Biochemist: A target glutamate, paired with arginines from both antibody chains, marks this site on a STAS/SEC14 domain-containing protein from Hymenobacteraceae.

The target: MSIIAQNLFYQMQVERERNLIIIEAKGCWNSPEEIPFYLLHLKESLSLVQPGFSVLFDLRQLEEFSHAVRFYRVEAQKLMLSAGICQLVEVHDLSKTMSLLSMAIAEETGIPLNIFDCLQDARAWLSELRQR

The starting antibody Fv: VH: EVQLVQSGAEVKKPGESLKISCKGSGYTFTSNWIGWVRQMPGKGLEWMGIIYRNISFTRYSPSFQGQVTISADKSISTAYLQWSSLKASDTAMYYCARRERRAARRKEIDYWGQGTLVTVSS VL: QSVLTQPPSVSGAPGQRVTISCTGSSSNIGPSGRVHWYQQLPGTAPKLLIYGNNNRPSGVPDRFSGSKSGTSASLAITGLQSEDEADYYCQSFDSSLIIRVFGGGTKLTVL

Predicted structure:
Amino acid sequence: MSIIAQNLFYQMQVERERNLIIIEAKGCWNSPEEIPFYLLHLKESLSLVQPGFSVLFDLRQLEEFSHAVRFYRVEAQKLMLSAGICQLVEVHDLSKTMSLLSMAIAEETGIPLNIFDCLQDARAWLSELRQR
Amino acid sequence: EVQLVQSGAEVKKPGESLKISCKGSGYTFTSNWIGWVRQMPGKGLEWMGIIYRNISFTRYSPSFQGQVTISADKSISTAYLQWSSLKASDTAMYYCARRERRAARRKEIDYWGQGTLVTVSS
Amino acid sequence: QSVLTQPPSVSGAPGQRVTISCTGSSSNIGPSGRVHWYQQLPGTAPKLLIYGNNNRPSGVPDRFSGSKSGTSASLAITGLQSEDEADYYCQSFDSSLIIRVFGGGTKLTVL
């Protein structure tokens, strides 16, 4: 396991054995200036995985997400697609996560998205997917 | 081999309830959504709504909100479309559909059920 | 009534090229919109013909092609054959309504 970044807005790490990138979003993502290195850290994480990797994006601790930073999620998904992602898996707190926004962004990029409401189910599903 | 298999045709009277099904077979789908599409006689295709099975989250197109119920069996790959009180205007062909995306080659594959014809008449 | 507008019908002789238009708005067929095309043969379920503006699924001949410009998309069929006689639908995702939308459909007649 390699920790790529840890700050007030996200933690990003790579589990090479599982060919998995894990991103935990937190705080409020209100402007690009708050997460200026997000795409750089993602590119670094992508260099440590192989095509067929997955991304686990935990959004449960993200309190706010403004339209001003929507572009970063779109560009992140384009980078993931170009690198040969298998599945984008998101974990949402349905009481606060903007799940419809995630669905709209995935429709825009064409990324294969799966949404779960608990981390345990998301990890179990990814483990089953790998064994296939 | 891989298919979405829908329940058989139905002939109903106005006011009756109905629940039709769509079951995946021969493949474990990686996508977690299933959509329903209506086609009225001689008319075009209309998205009714979708369900994300893993979170039981349903999004309806506005004209179908409150008119039907979309649900899924969380333990199997079966989705349902249900009416509490059918109207003659519900006479249509109903399709279920899923899309699989294989990002490595940017391939997308659609799976459609064979359709369920629902006829509502006095 | 359809969010996406298609001509009700088009026709062509065998061997000719036809195009089917699909007109929408910036919220469904804009710079970031992804347009899909479906073929529906009589009495059958729709079949994905083009996805993501211009990609062909396996088994779809290269005489079918898709394009997008501005808030409009187009399906082109070259070398028209009698078995191409079908209904054709465009489909996209509307980001304002947050739903999938179909065009009204176009009946293609092969003369």

Structural biologist: That glutamate is E107, salt-bridged to heavy-chain R101 and light-chain R100. Numbering is sequential along each chain, and residues without a chain label are the target's. All structures and outcomes here are computed, not measured.

Biochemist: What does the first step, heavy-chain F57L, do?

Structural biologist: It ranks about level, so the start remains the incumbent. In CDR-H2, the phenylalanine rests against helix residues L100 and M103, while leucine only grazes S99 and M103. The ring seems dispensable.

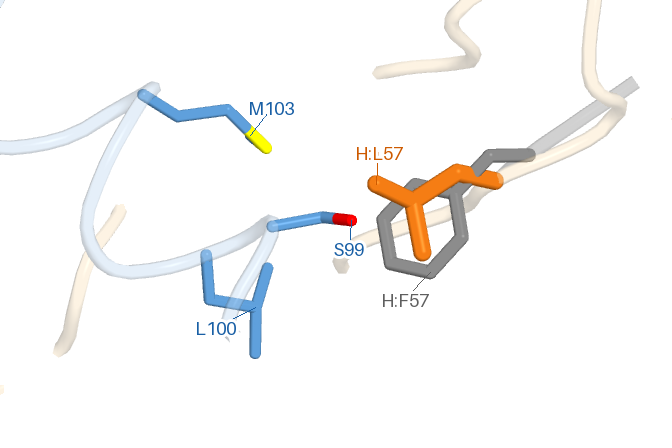
Heavy-chain F57L, with the old side chain gray, the new one orange, and target S99, L100 and M103 blue. Here and below, any dashes link polar atoms that lie close in one sampled model; the description keeps to bonds found in a majority of the models.

Biochemist: And heavy-chain N54V, F57W and R106H?

Structural biologist: That ranks far worse. Originally the asparagine meets F116, the phenylalanine meets L100 and M103, and the arginine brushes L81 and S82. The variant cannot be placed reliably. Tryptophan may crowd the helix, but no change is isolated.

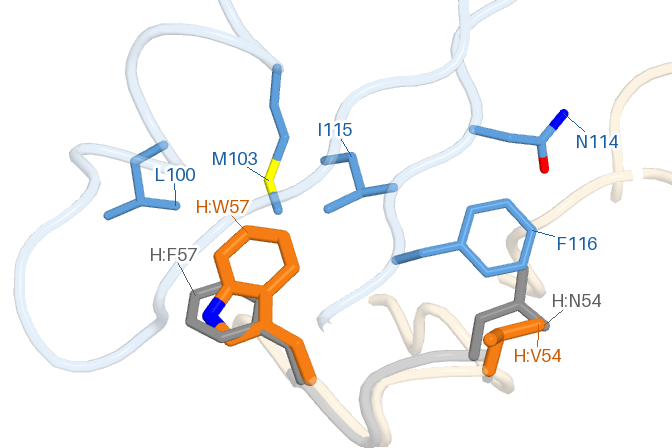
Heavy-chain F57W and N54V, overlaid on the earlier pose, with target L100, M103 and N114 to F116.

Biochemist: What about heavy-chain I55V and F57I with light-chain F93Y?

Structural biologist: It is a far poorer predicted binder. Valine keeps L94, I115 and F116 but loses D117, and the new isoleucine trades L100 for S99. Tyrosine hydrogen-bonds to the A104 backbone. Despite some gains elsewhere, heavy-chain R59 leaves L100 and heavy-chain R101 loses its E107 salt bridge, which may contribute to the drop.

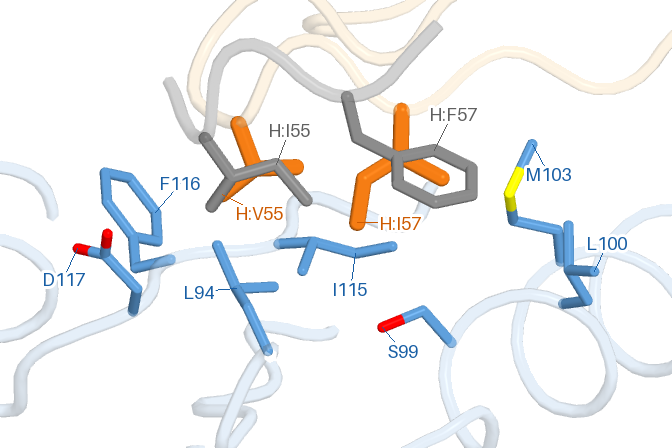
Heavy-chain I55V and F57I near target L94, S99, L100, M103 and I115 to D117.

Biochemist: How does light-chain S95N fare?

Structural biologist: It ranks far worse. This CDR-L3 serine has no lasting target contact, yet the variant's placement becomes uncertain. The contacts don't explain why.

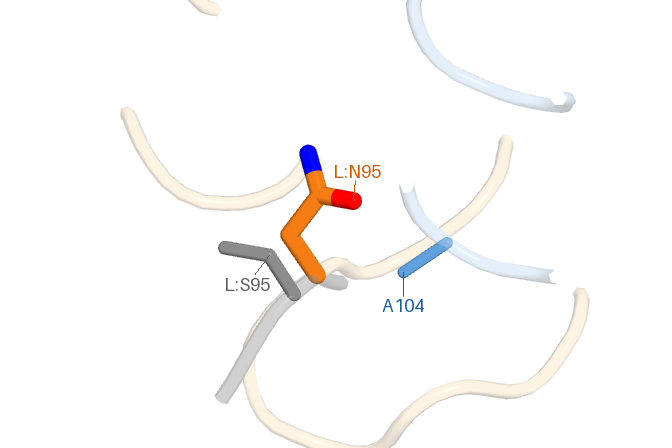
Light-chain S95N near target A104.

Biochemist: And heavy-chain R102N, A103S and R106G, in CDR-H3?

Structural biologist: They make a much poorer predicted binder, with no dependable docking. The alanine sits against I85 and P112, whereas these arginines make little or no contact. A hydroxyl may suit that nonpolar patch badly, though the effects can't be separated.

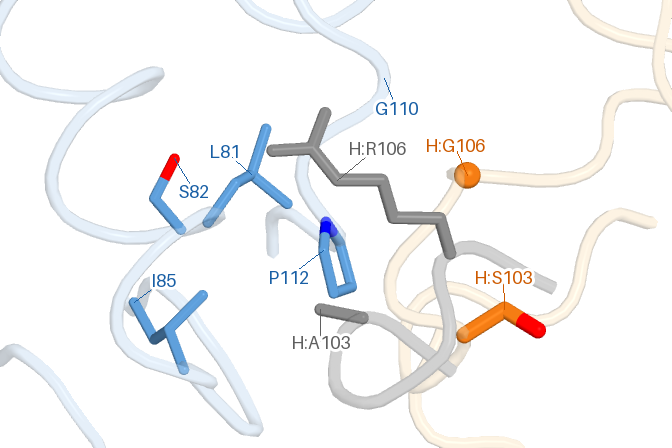
Heavy-chain A103S and R106G, overlaid on the earlier pose, with target L81, S82, I85, G110 and P112.

Biochemist: What follows from heavy-chain R59T with light-chain R34K and R100G?

Structural biologist: The design ranks far worse. Those arginines respectively contact L100, lie against E108 and G110, and pair with E107. The new arrangement is unresolved, but glycine cannot form a salt bridge, a plausible cost beside this acidic patch.

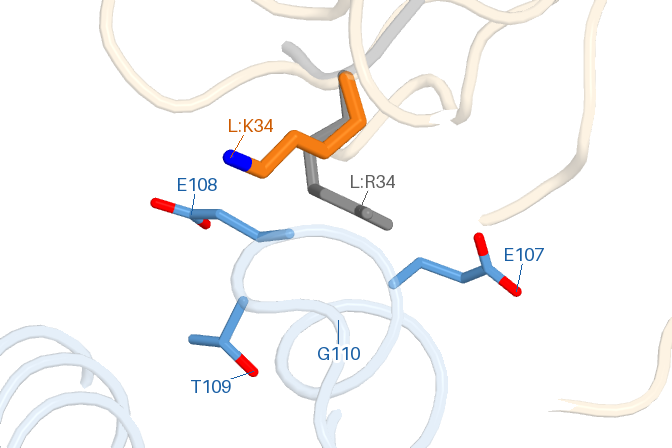
Light-chain R34K beside target E107, E108, T109 and G110.

Biochemist: And heavy-chain N54S alone?

Structural biologist: It ranks far worse. Asparagine leans on F116, and with serine the complex has no trustworthy geometry. Perhaps serine is too short to cover that ring.

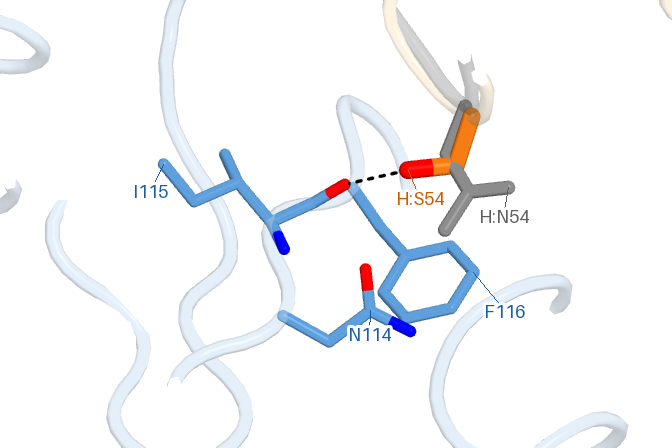
Heavy-chain N54S beside target N114, I115 and F116.

Biochemist: What does heavy-chain N32T do?

Structural biologist: The ranking hardly moves, and the incumbent stays. This CDR-H1 asparagine makes backbone hydrogen bonds with strand residues N114 and I115. Threonine only skims L113 and N114, but heavy-chain Y27 gains contact with R132, possibly compensating.

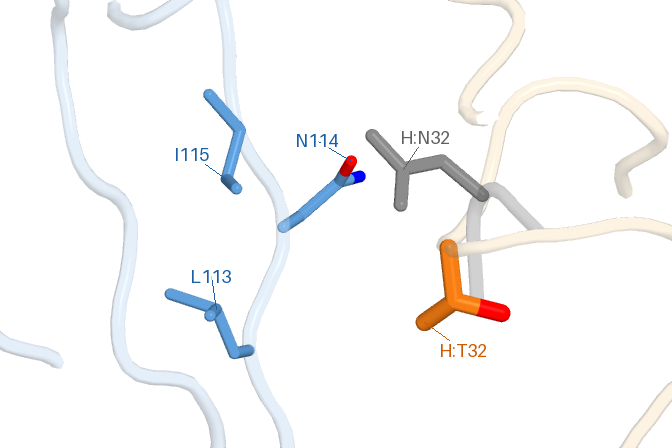
Heavy-chain N32T beside target L113, N114 and I115.

Biochemist: How about heavy-chain S31N and R101I with light-chain R34I?

Structural biologist: A far poorer predicted binder results, without a credible placement. The serine only brushes N114, but heavy-chain R101 pairs with E107, contacts G110 and P112, and hydrogen-bonds to the I111 backbone. Light-chain R34 adjoins E108. Removing positive charge near both glutamates is a likely cost.

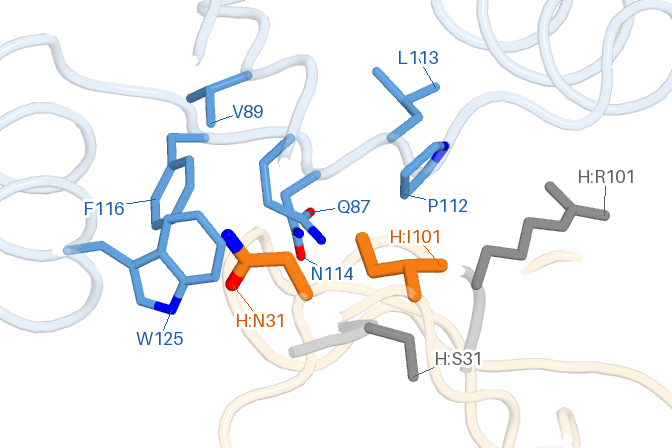
Heavy-chain R101I and S31N, overlaid on the earlier pose, with target residues including Q87, P112 and N114.

Biochemist: And heavy-chain N32Y and R59K with light-chain S32R?

Structural biologist: Together they rank far worse. The original residues meet N114 and I115, L100, and E108 respectively, and the new contacts are too uncertain to read. Tyrosine might be too bulky against the strand, but either other change could be responsible.

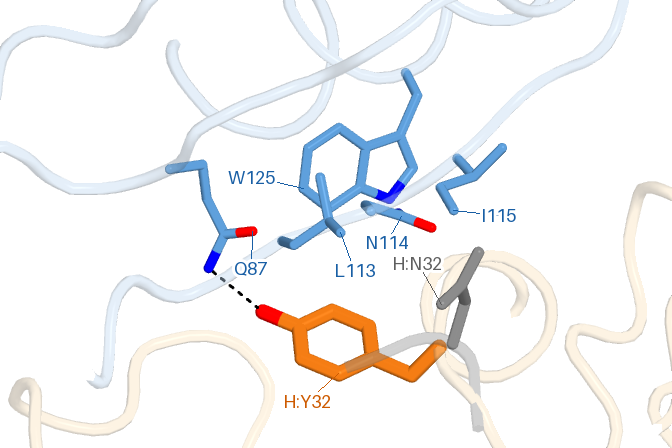
Heavy-chain N32Y near target Q87, L113, N114, I115 and W125.

Biochemist: What about heavy-chain Y52N and A104L with light-chain S95N?

Structural biologist: This ranks better and becomes the incumbent. Where alanine just reaches G84 and I85, leucine settles against loop residues P51 and G84. Replacing tyrosine gives up its M103 contact for a faint one with I115. Meanwhile heavy-chain W33 gains M103, I115 and a hydrogen bond to the L113 backbone, perhaps because it has more room.

The light-chain asparagine lightly touches R70 and A104. Since it does badly alone, its partners seem to offset or alter its effect.

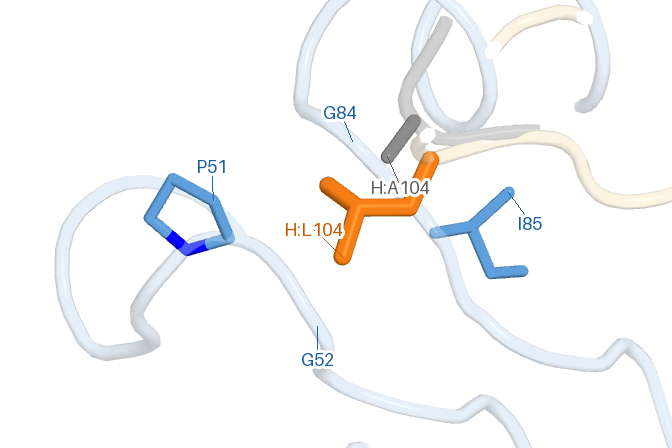
Heavy-chain A104L beside target P51, G52, G84 and I85.

Biochemist: What does heavy-chain F57L do on this background?

Structural biologist: Now it gives a better predicted binder and is carried forward. Both side chains lie against S99 and L100, and light-chain I98 loses its L100 contact, so the contacts offer no clear reason. The same change is neutral in the starting design, suggesting that its surroundings matter.

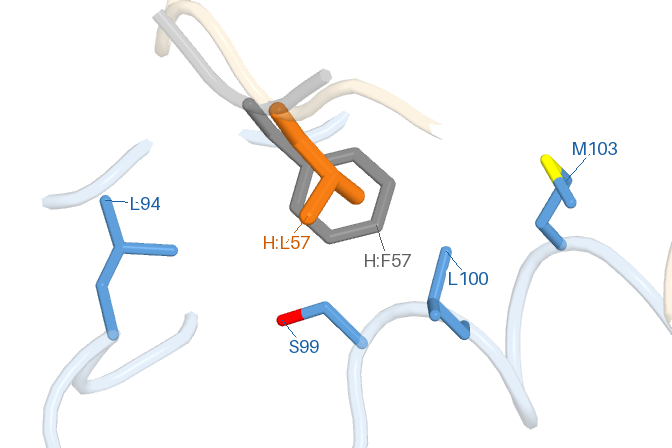
Heavy-chain F57L near target L94, S99, L100 and M103.

Biochemist: And heavy-chain I55T, L57I and L104V?

Structural biologist: That step ranks far worse, leaving the docking in doubt. Threonine puts a hydroxyl where isoleucine covers L94, I115, F116 and D117. Heavy-chain L57 meets S99 and L100, while heavy-chain L104 meets P51 and G84 and shares a backbone hydrogen bond with I85. Shorter or differently branched side chains may fit these surfaces poorly.

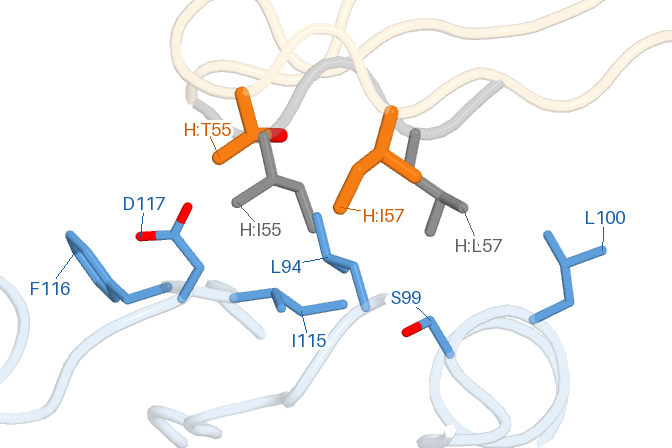
Heavy-chain I55T and L57I, overlaid on the earlier pose, with target L94, S99, L100 and I115 to D117.

Biochemist: What comes of heavy-chain N54M, R102N and R106K?

Structural biologist: The variant ranks better and replaces the incumbent. Methionine keeps the F116 contact but gives up the hydrogen bond that asparagine now makes to the I115 backbone. Its flexible, sulfur-bearing side chain may suit the aromatic ring. Neither CDR-H3 replacement holds a steady contact, and the arginines make little or none, but they could still matter. Elsewhere, heavy-chain N32 gains packing against N114, and light-chain N95 loses a hydrogen bond to R70.

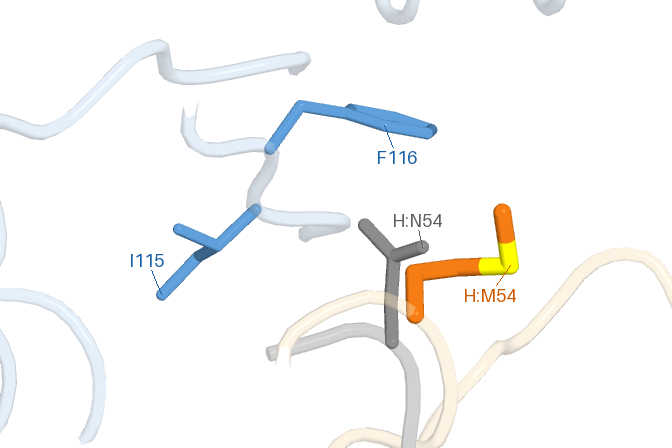
Heavy-chain N54M beside target I115 and F116.

Biochemist: Which design is best overall?

Structural biologist: This last incumbent, which ranks far better than the start and has a confidently predicted interface. It carries heavy-chain Y52N, N54M, F57L, R102N, A104L and R106K, plus light-chain S95N.

Its sequence: VH: EVQLVQSGAEVKKPGESLKISCKGSGYTFTSNWIGWVRQMPGKGLEWMGIINRMISLTRYSPSFQGQVTISADKSISTAYLQWSSLKASDTAMYYCARRERNALRKKEIDYWGQGTLVTVSS VL: QSVLTQPPSVSGAPGQRVTISCTGSSSNIGPSGRVHWYQQLPGTAPKLLIYGNNNRPSGVPDRFSGSKSGTSASLAITGLQSEDEADYYCQSFDNSLIIRVFGGGTKLTVL

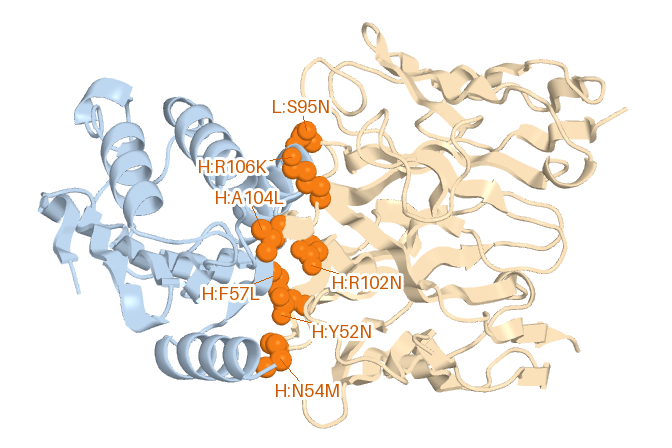
The final complex, with the target pale blue, the binder pale orange and side chains that differ from the start as orange spheres.

Biochemist: So what does this target want from a binder?

Structural biologist: The predictions favor nonpolar coverage around a hydrogen-bonded strand. Heavy-chain T30 and N32 bond to N114, and heavy-chain W33 bonds to the L113 backbone while covering M103 and I115. Heavy-chain M54 and I55 supply hydrophobic bulk around F116, heavy-chain L57 and R59 line the helix from S99 to M103, and heavy-chain A103 and L104 offer nonpolar surfaces to I85 and P51.

Near the helix's acidic end, they favor keeping the arginines. Light-chain R100 pairs with E107, light-chain R34 lies against E108, and heavy-chain R101 covers G110 and P112. Light-chain F93 adds an aromatic face, and light-chain S32 a hydrogen bond to E108.

They argue against serine at heavy-chain position 54 and against light-chain S95N alone. Less certainly, because the changes come in groups, they disfavor stripping those arginines, shrinking heavy-chain I55 or L104, and putting isoleucine or tryptophan at heavy-chain position 57.